# A nanobody at the surface of an IS200-like transposase domain

The starting design was a 124-residue nanobody (VHH) modelled against a bacterial transposase IS200-like domain-containing protein.

Target sequence: MSAHSKLSTAWHHAPLHRLAEQGIYMVTAGTYQKTHFFRDPARLELLQRHLLDYAADFGWGLQVWAVFSNHYHFVAQSPADPKNLSKFLGKLHMKTAQAVNGLDGVGGRKVWHQFWDSHITFENSYWPRLRYVQENPVRHGLVKVATEYAWCSARWFERTAESSVRRKMESYKFDQLEVYDDF

Starting nanobody: EVQLLESGGGEVQPGGSLRLSCAASGFTLGSSIMSWYRQAPGKQREWVSTIYYKGITYYAESVKGRFTISRDNAKNTLYLQMSSLRAEDTAVYYCAKFEAYTPSDNPYEIPVYWGQGTLVTVKP

The predicted pose of the binder on its target:
Amino acid sequence: MSAHSKLSTAWHHAPLHRLAEQGIYMVTAGTYQKTHFFRDPARLELLQRHLLDYAADFGWGLQVWAVFSNHYHFVAQSPADPKNLSKFLGKLHMKTAQAVNGLDGVGGRKVWHQFWDSHITFENSYWPRLRYVQENPVRHGLVKVATEYAWCSARWFERTAESSVRRKMESYKFDQLEVYDDF
Amino acid sequence: EVQLLESGGGEVQPGGSLRLSCAASGFTLGSSIMSWYRQAPGKQREWVSTIYYKGITYYAESVKGRFTISRDNAKNTLYLQMSSLRAEDTAVYYCAKFEAYTPSDNPYEIPVYWGQGTLVTVKP
């Protein structure tokens, strides 16, 4: 069975956000016109720090994440009320857009395009997505091994996850996923 | 022990060119995320350029089209080729190596190794 979403035919249009259920979600967001607004290390750190801080503030338990110059991915356990995801990401996008626009000396510039979320309910969907997020810096050619990328969870995961969890994740293929990550 | 040593700075006329070098030891430069920064007198240190593992590069808007970041992995050396230099490019130039560190250990700091810097002066 293909893990591809045959119903997700237009990244241009946001998927319907159905956040009525507590659980595990994968979230992806991309910048407007795929522009590399977060192109230097300080901006990458800013994006990561805001992601981590606001995830905690809104009760989202991050399991893996990676942030890049023009997009990010994470997999997280939702709070009891997962409907606050749009508030969480809205604040994240507003604050990081204000910061990067301030650094560039511009006003009113659109920075973020959209985000997409999916509720993960199956083991065969979960493990490939964890692996996808963790290996994404390697997939983009930014580092040789994922644990060398500073703006992701890979080193934290390597140090804190049980060996059985790591082996389980590694047993799944992830290169067939259809996820927005046009780098 | 990670060590970075910049060289190649000097005095140059406007419109001139210089090539800066950063000799690295204690790690494999070609497997690392490497950057150039600069600090003009009385100003904060600012980012200039970054090179990633497979040669993906980014530049500050102020230097794009004039500066080229590159490396020689056999010599474990990072370069910054600067051309069309302007008075506002006068600064001490630093190379930097980012440590692979997660925010969960220190959420407000990613360790960065710096060289001692090399001075570039573009005559007014």

All structures and binding effects were predicted by computation, and none was measured experimentally. Numbering runs sequentially along each chain, without an antibody scheme.

The nanobody's CDR2 lay along a target loop, where Y53 and K54 made backbone hydrogen bonds to target L142 and G141. Its I33, F98 and I110 gathered around target W151, while framework W47 rested on target D40 and P41. In CDR3, Y108 met target R49, and D105 formed a salt bridge with target R159.

## The edges of the CDR footprint

The first mutant was I33T+I56K+Y101F+P107Y. I33 had rested against target V143, Y149 and W151, while the other three residues only grazed the target. Predicted affinity was lower. T33 hydrogen-bonded to the target L142 backbone, F101 lay against target L7, L52, W65 and W156, and Y107 reached the target's N-terminus. Lost hydrophobic packing at position 33 or the new charge at 56 may have outweighed these gains.

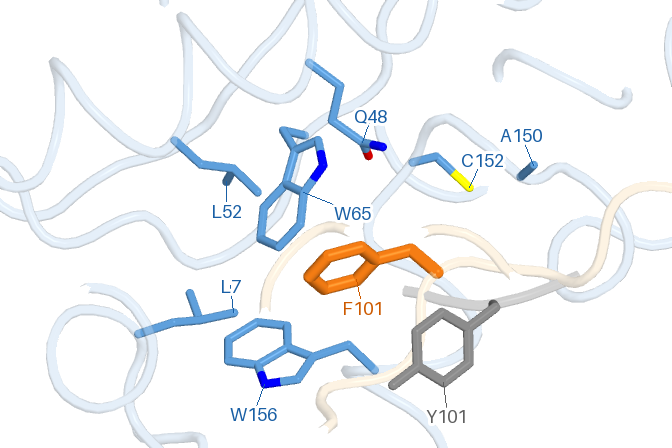
Y101F near target L7, L52, W65 and W156, with the old side chain gray, the new one orange and target residues blue. In every panel, a dashed line is a polar contact in that particular model; some don't hold up in repeat predictions, and the text doesn't count them.

I56K was then tried alone, replacing an isoleucine that skimmed target H140, G141, L142 and F183. The modelled interface deteriorated, so the starting design was retained. Although the lysine leaned on target F183, its charge probably suited this partly hydrophobic spot poorly.

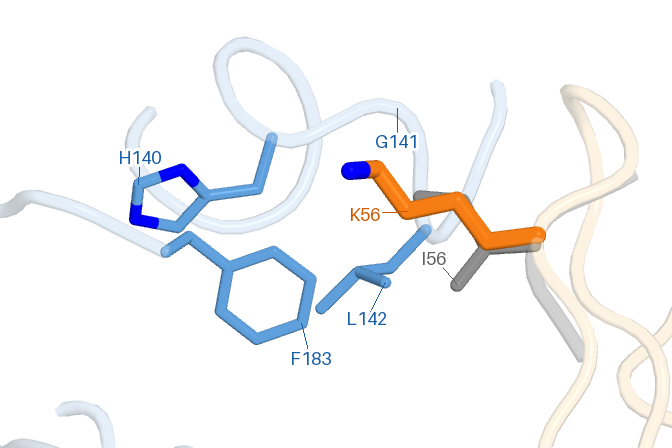
I56K beside target H140, G141, L142 and F183.

## CDR3 beside the target helices

P103T replaced a proline in faint contact with target W65. This mutant was predicted to bind more tightly and became the best design so far. T103 itself only brushed target R159, but binder T102 gained a backbone hydrogen bond to that arginine, and binder D105 and P107 settled against target T160 and L52, respectively. Removing the proline's constraint may have let the loop fit better.

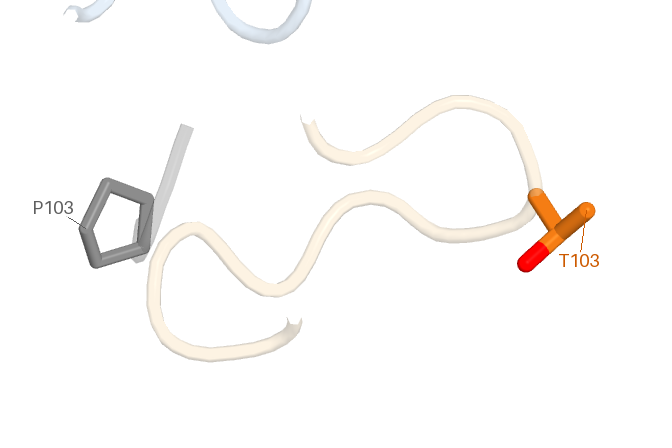
P103T, with the old binder laid onto the new pose and no target residue close enough to draw.

Y101F removed the hydroxyl from a tyrosine at the fringe of target R155 and R159. Predicted affinity was essentially unchanged, and the replacement was not kept. F101 hardly reached target R155, so the ring apparently had little to contribute in this pose. Elsewhere, binder K97 lost a salt bridge to target E148, and D105 and P107 lost some packing.

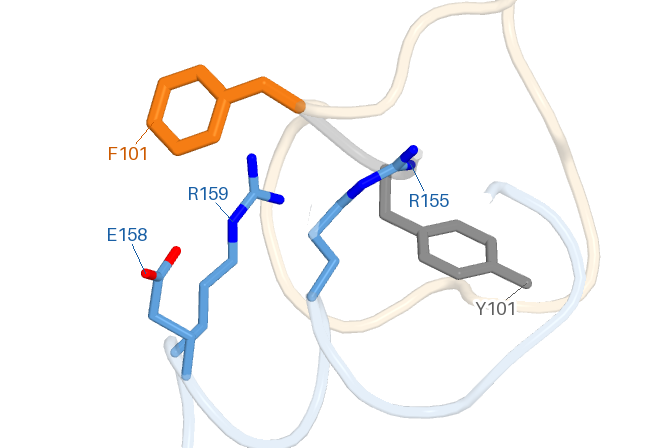
Y101F near target R155, E158 and R159, with the old binder laid onto the new pose.

## Around target W151

I33V shortened the side chain lying against target V143, Y149 and W151. The modelled interface improved, and V33 was carried forward with T103. Valine retained only the packing against target W151, while binder Y101 gained contact with target R155. A smaller, still hydrophobic residue may have let neighbouring loops settle, although the contacts did not establish this.

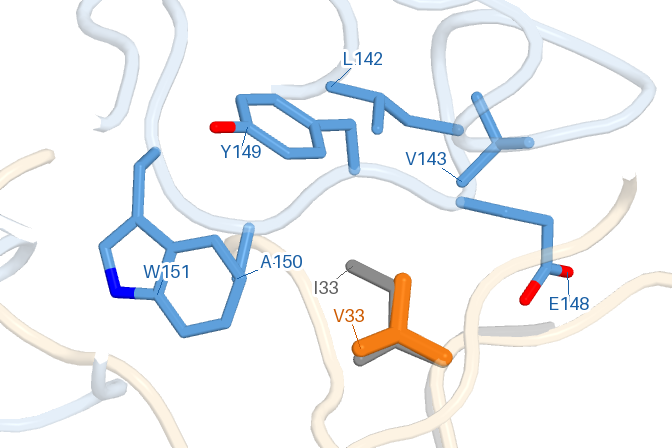
I33V among target V143, Y149 and W151.

F98L replaced the aromatic ring that contacted target P41 and W151. Predicted affinity was far lower. Leucine reached the same partners, but binder V33 lost its contact with target W151, S31 with target K144, and Y53 with target G141. The broad phenylalanine ring probably supported the seating of CDR1 and CDR2 as well as its own patch.

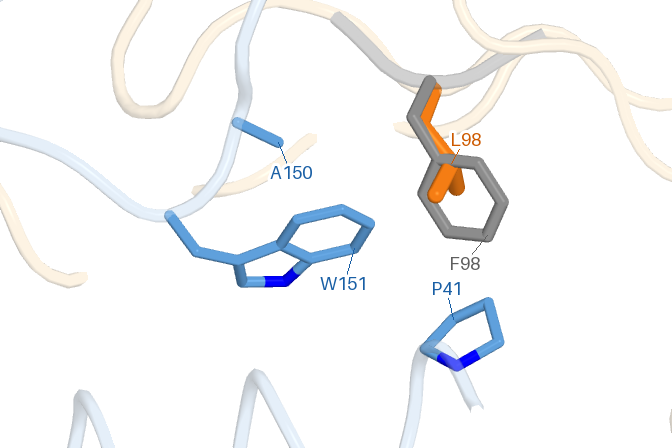
F98L beside target P41, A150 and W151.

## The target's R49 helix and nearby charges

K54A+Y58T+Y101Q+Y108M altered two loops. K54 had hydrogen-bonded to target G141, Y58 to target H36, Y101 to target Q48, and Y108 to target R49 and D53. The mutant was predicted to bind much more weakly. A54 preserved its backbone bond, but the tyrosines' hydrogen bonds disappeared. M108 still lay against target R49 and L52, whereas T58 and Q101 scarcely reached the target. Losing several aromatic surfaces together was a plausible cause.

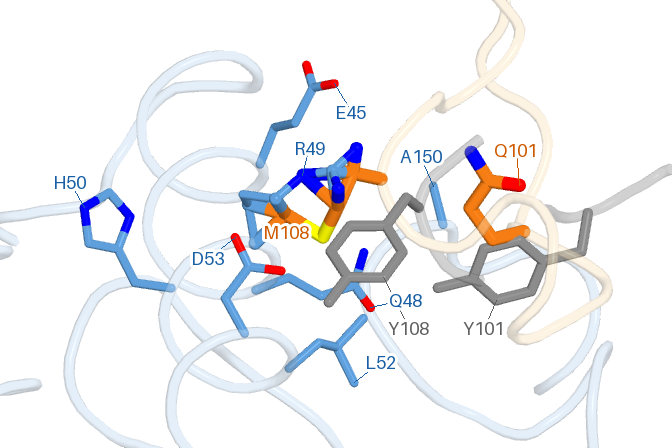
Y108M and Y101Q near target Q48, R49, L52 and D53.

Y108L changed only the tyrosine that covered target R49, L52 and D53. Predicted affinity held about level, and Y108 stayed. Leucine nestled against target Q48, R49 and L52 without hydrogen bonds, suggesting that nonpolar contact with this helix was sufficient.

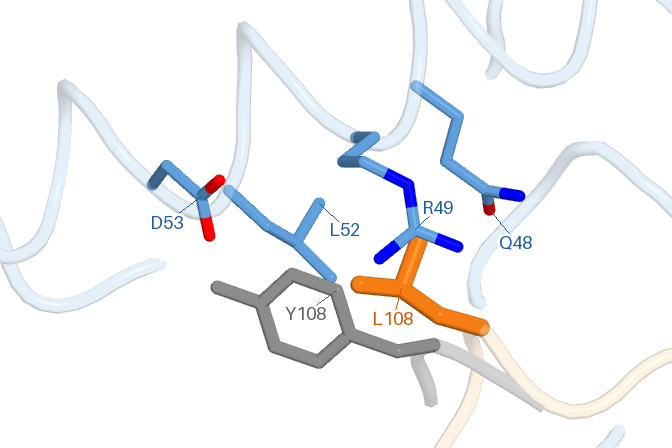
Y108L against target Q48, R49, L52 and D53.

S32K lengthened a CDR1 residue that just reached target E148. It was expected neither to help nor to hurt, and was set aside. K32 rested against target E148, but the salt bridges from binder K97 to that glutamate and from binder D105 to target R159 were lost. The gains and losses may have cancelled.

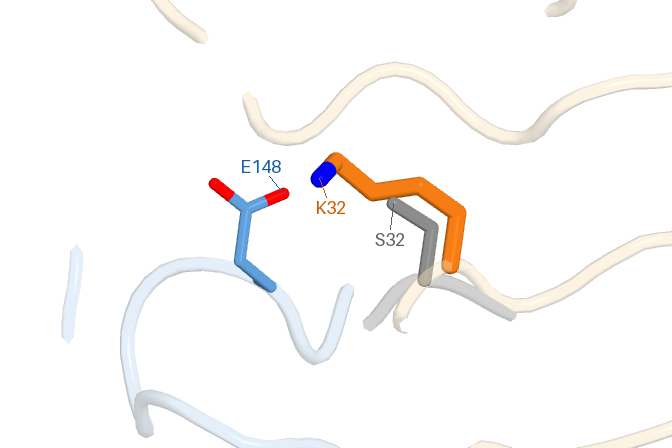
S32K beside target E148.

D105P replaced the aspartate that paired with target R159 and touched target T160. The modelled interface was about as favorable as before, so D105 remained. Proline kept the contact with target T160, while binder Y101 reached target R159 and binder E109 gained a backbone hydrogen bond to target R155. The salt bridge therefore appeared replaceable.

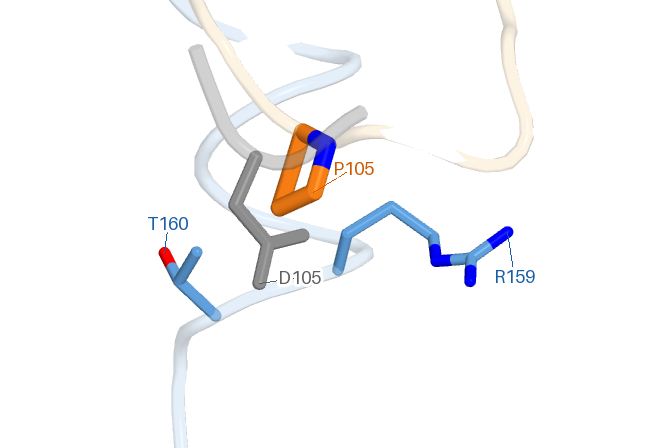
D105P beside target R159 and T160.

## The target's W156 patch and G141–K144 loop

The next mutant was S31D+Y101F+S104D+P107S. S31 had touched target K144, Y101 had contacted target Q48 and R155, S104 had grazed target R159, and P107 had covered target L52, W65 and W156. Predicted affinity was higher, and all four replacements entered the best design so far.

D31 made a backbone hydrogen bond with target K144, D104 had no stable contact, and S107 only brushed target R49. F101 took over the hydrophobic patch of target L52, W65 and W156, adding a backbone hydrogen bond to the last. Since Y101F alone had been neutral, replacing P107 may have cleared room for the ring, though that step was not isolated.

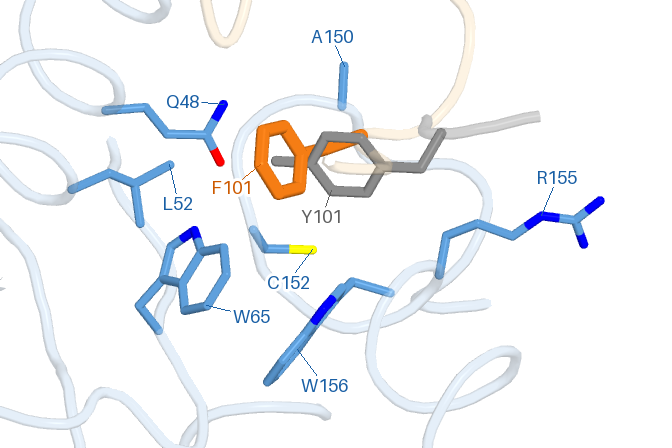
Y101F among target Q48, L52, W65 and W156.

Y53W enlarged a residue that stretched along target G141 through K144. This replacement was expected to hurt binding. Tryptophan kept the backbone hydrogen bond to target L142 but no longer packed against that residue, suggesting that the bulkier ring followed the loop less closely.

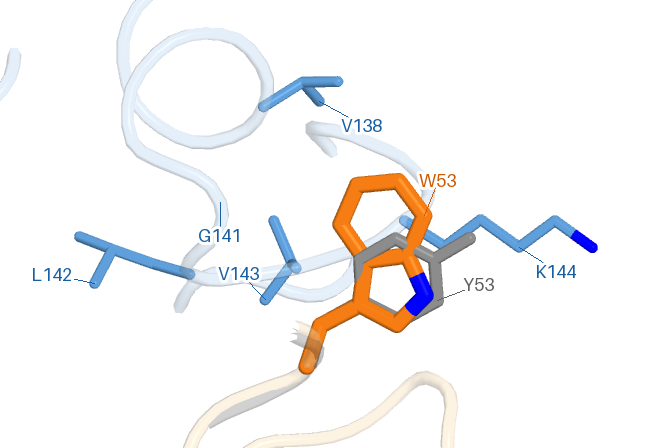
Y53W along target G141, L142, V143 and K144.

D31K+Y52S+I56L+E99W involved all three CDRs. D31 had bonded to target K144 and Y52 had leaned on target L142, while I56 and E99 made only glancing contacts. The modelled interface deteriorated sharply. No reliable binding pose emerged, so new contacts could not be assigned. A positive charge near target K144 and the loss of the Y52 ring were possible causes.

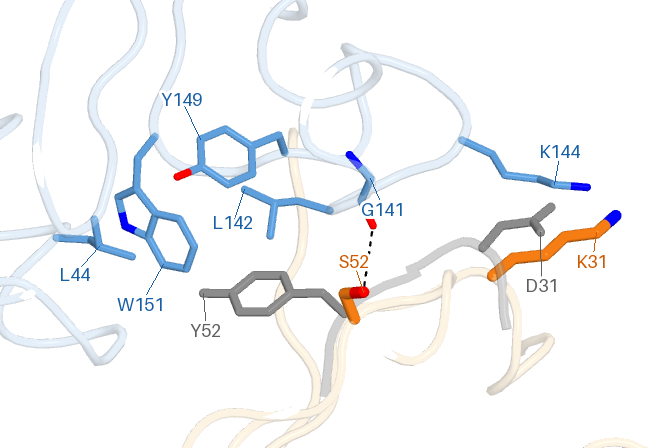
Y52S and D31K, with target G141, L142, K144 and W151.

Y52A+Y53W+K97H+A100W changed both tyrosines lying on target L142, the lysine paired with target E148, and the alanine against target R155. Predicted affinity was much lower, and the nanobody could not be placed with confidence. Y53W had been unfavorable alone, and removing a ring and a salt bridge while adding bulk may have compounded its effect.

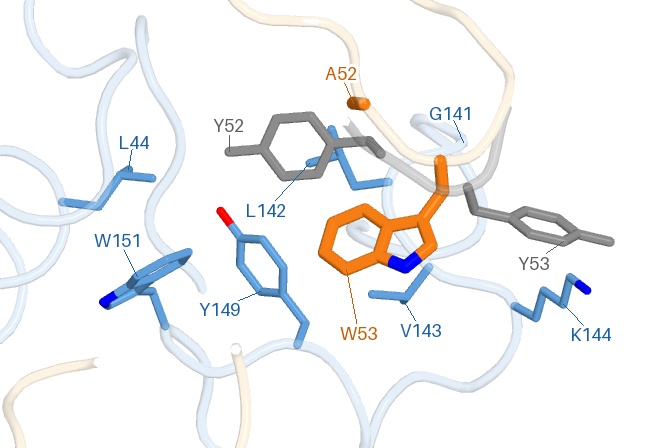
Y53W and Y52A, with target G141, L142, V143 and K144.

F101Y restored the hydroxyl to the ring now seated against target Q48, L52, W65 and W156. The mutant was predicted to bind more weakly, so F101 stayed. Tyrosine kept the hydrophobic partners but lost the contact with target Q48 and the backbone bond to target W156. Once the ring occupied this patch, a hydroxyl was probably difficult to accommodate.

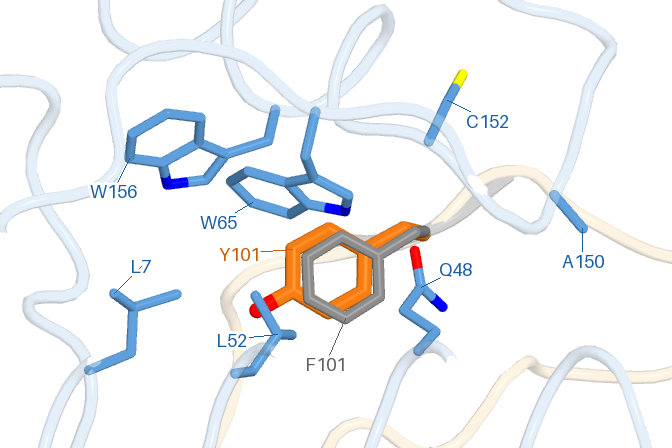
F101Y among target Q48, L52, W65 and W156.

## Beside target H36 and R39

Y58H replaced a tyrosine that hydrogen-bonded to target H36 and S69 and rested on target R39. Predicted affinity changed little, and Y58 was retained. Histidine lay against target H36 and R39, while binder W47 gained contact with that arginine. This packing may have compensated for the missing hydrogen bonds.

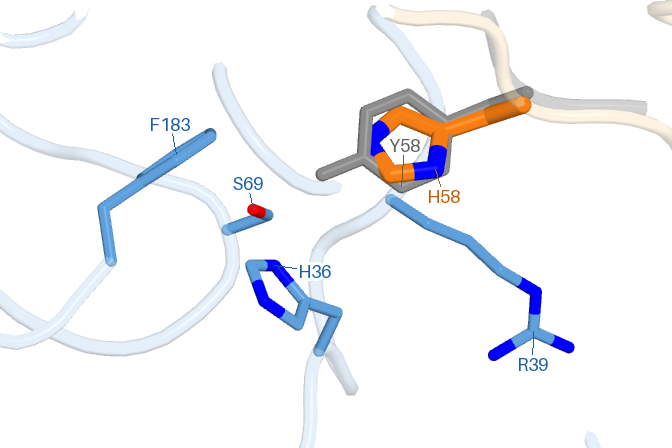
Y58H near target H36, R39, S69 and F183.

## The whole interface

The best design overall carried S31D+I33V+Y101F+P103T+S104D+P107S and was predicted to bind far more tightly than the start.

Final nanobody: EVQLLESGGGEVQPGGSLRLSCAASGFTLGDSVMSWYRQAPGKQREWVSTIYYKGITYYAESVKGRFTISRDNAKNTLYLQMSSLRAEDTAVYYCAKFEAFTTDDNSYEIPVYWGQGTLVTVKP

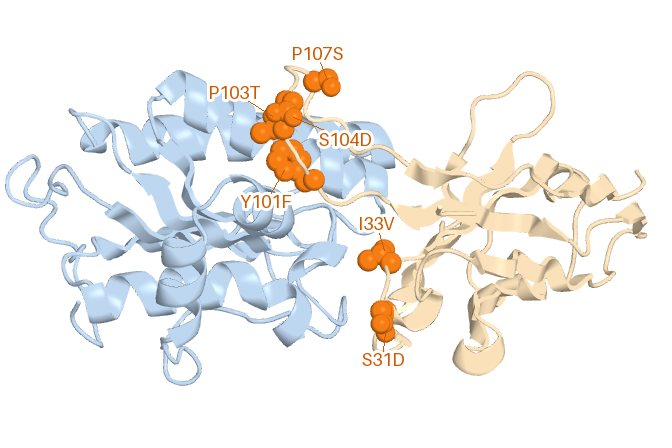
The final complex, with the target pale blue, the binder pale orange and side chains that differ from the start as orange spheres.

The predictions favored well-fitted hydrophobic side chains on two target patches. Around target W151, the binder did best with aromatic F98 and compact V33. Against target L52, W65 and W156, it did best with F101, in a CDR3 lacking prolines at 103 and 107. Along the target's G141–K144 loop, the favored design made backbone hydrogen bonds from positions 31, 53 and 54, with tyrosines at 52 and 53 supplying packing.

Other binder positions were more permissive, accepting lysine at 32, histidine at 58, proline at 105 or leucine at 108. The predictions argued against leucine at 98, tryptophan at 53, lysine at 56 and a hydroxyl on the seated ring at 101, and against the combinations that traded interface tyrosines for small residues.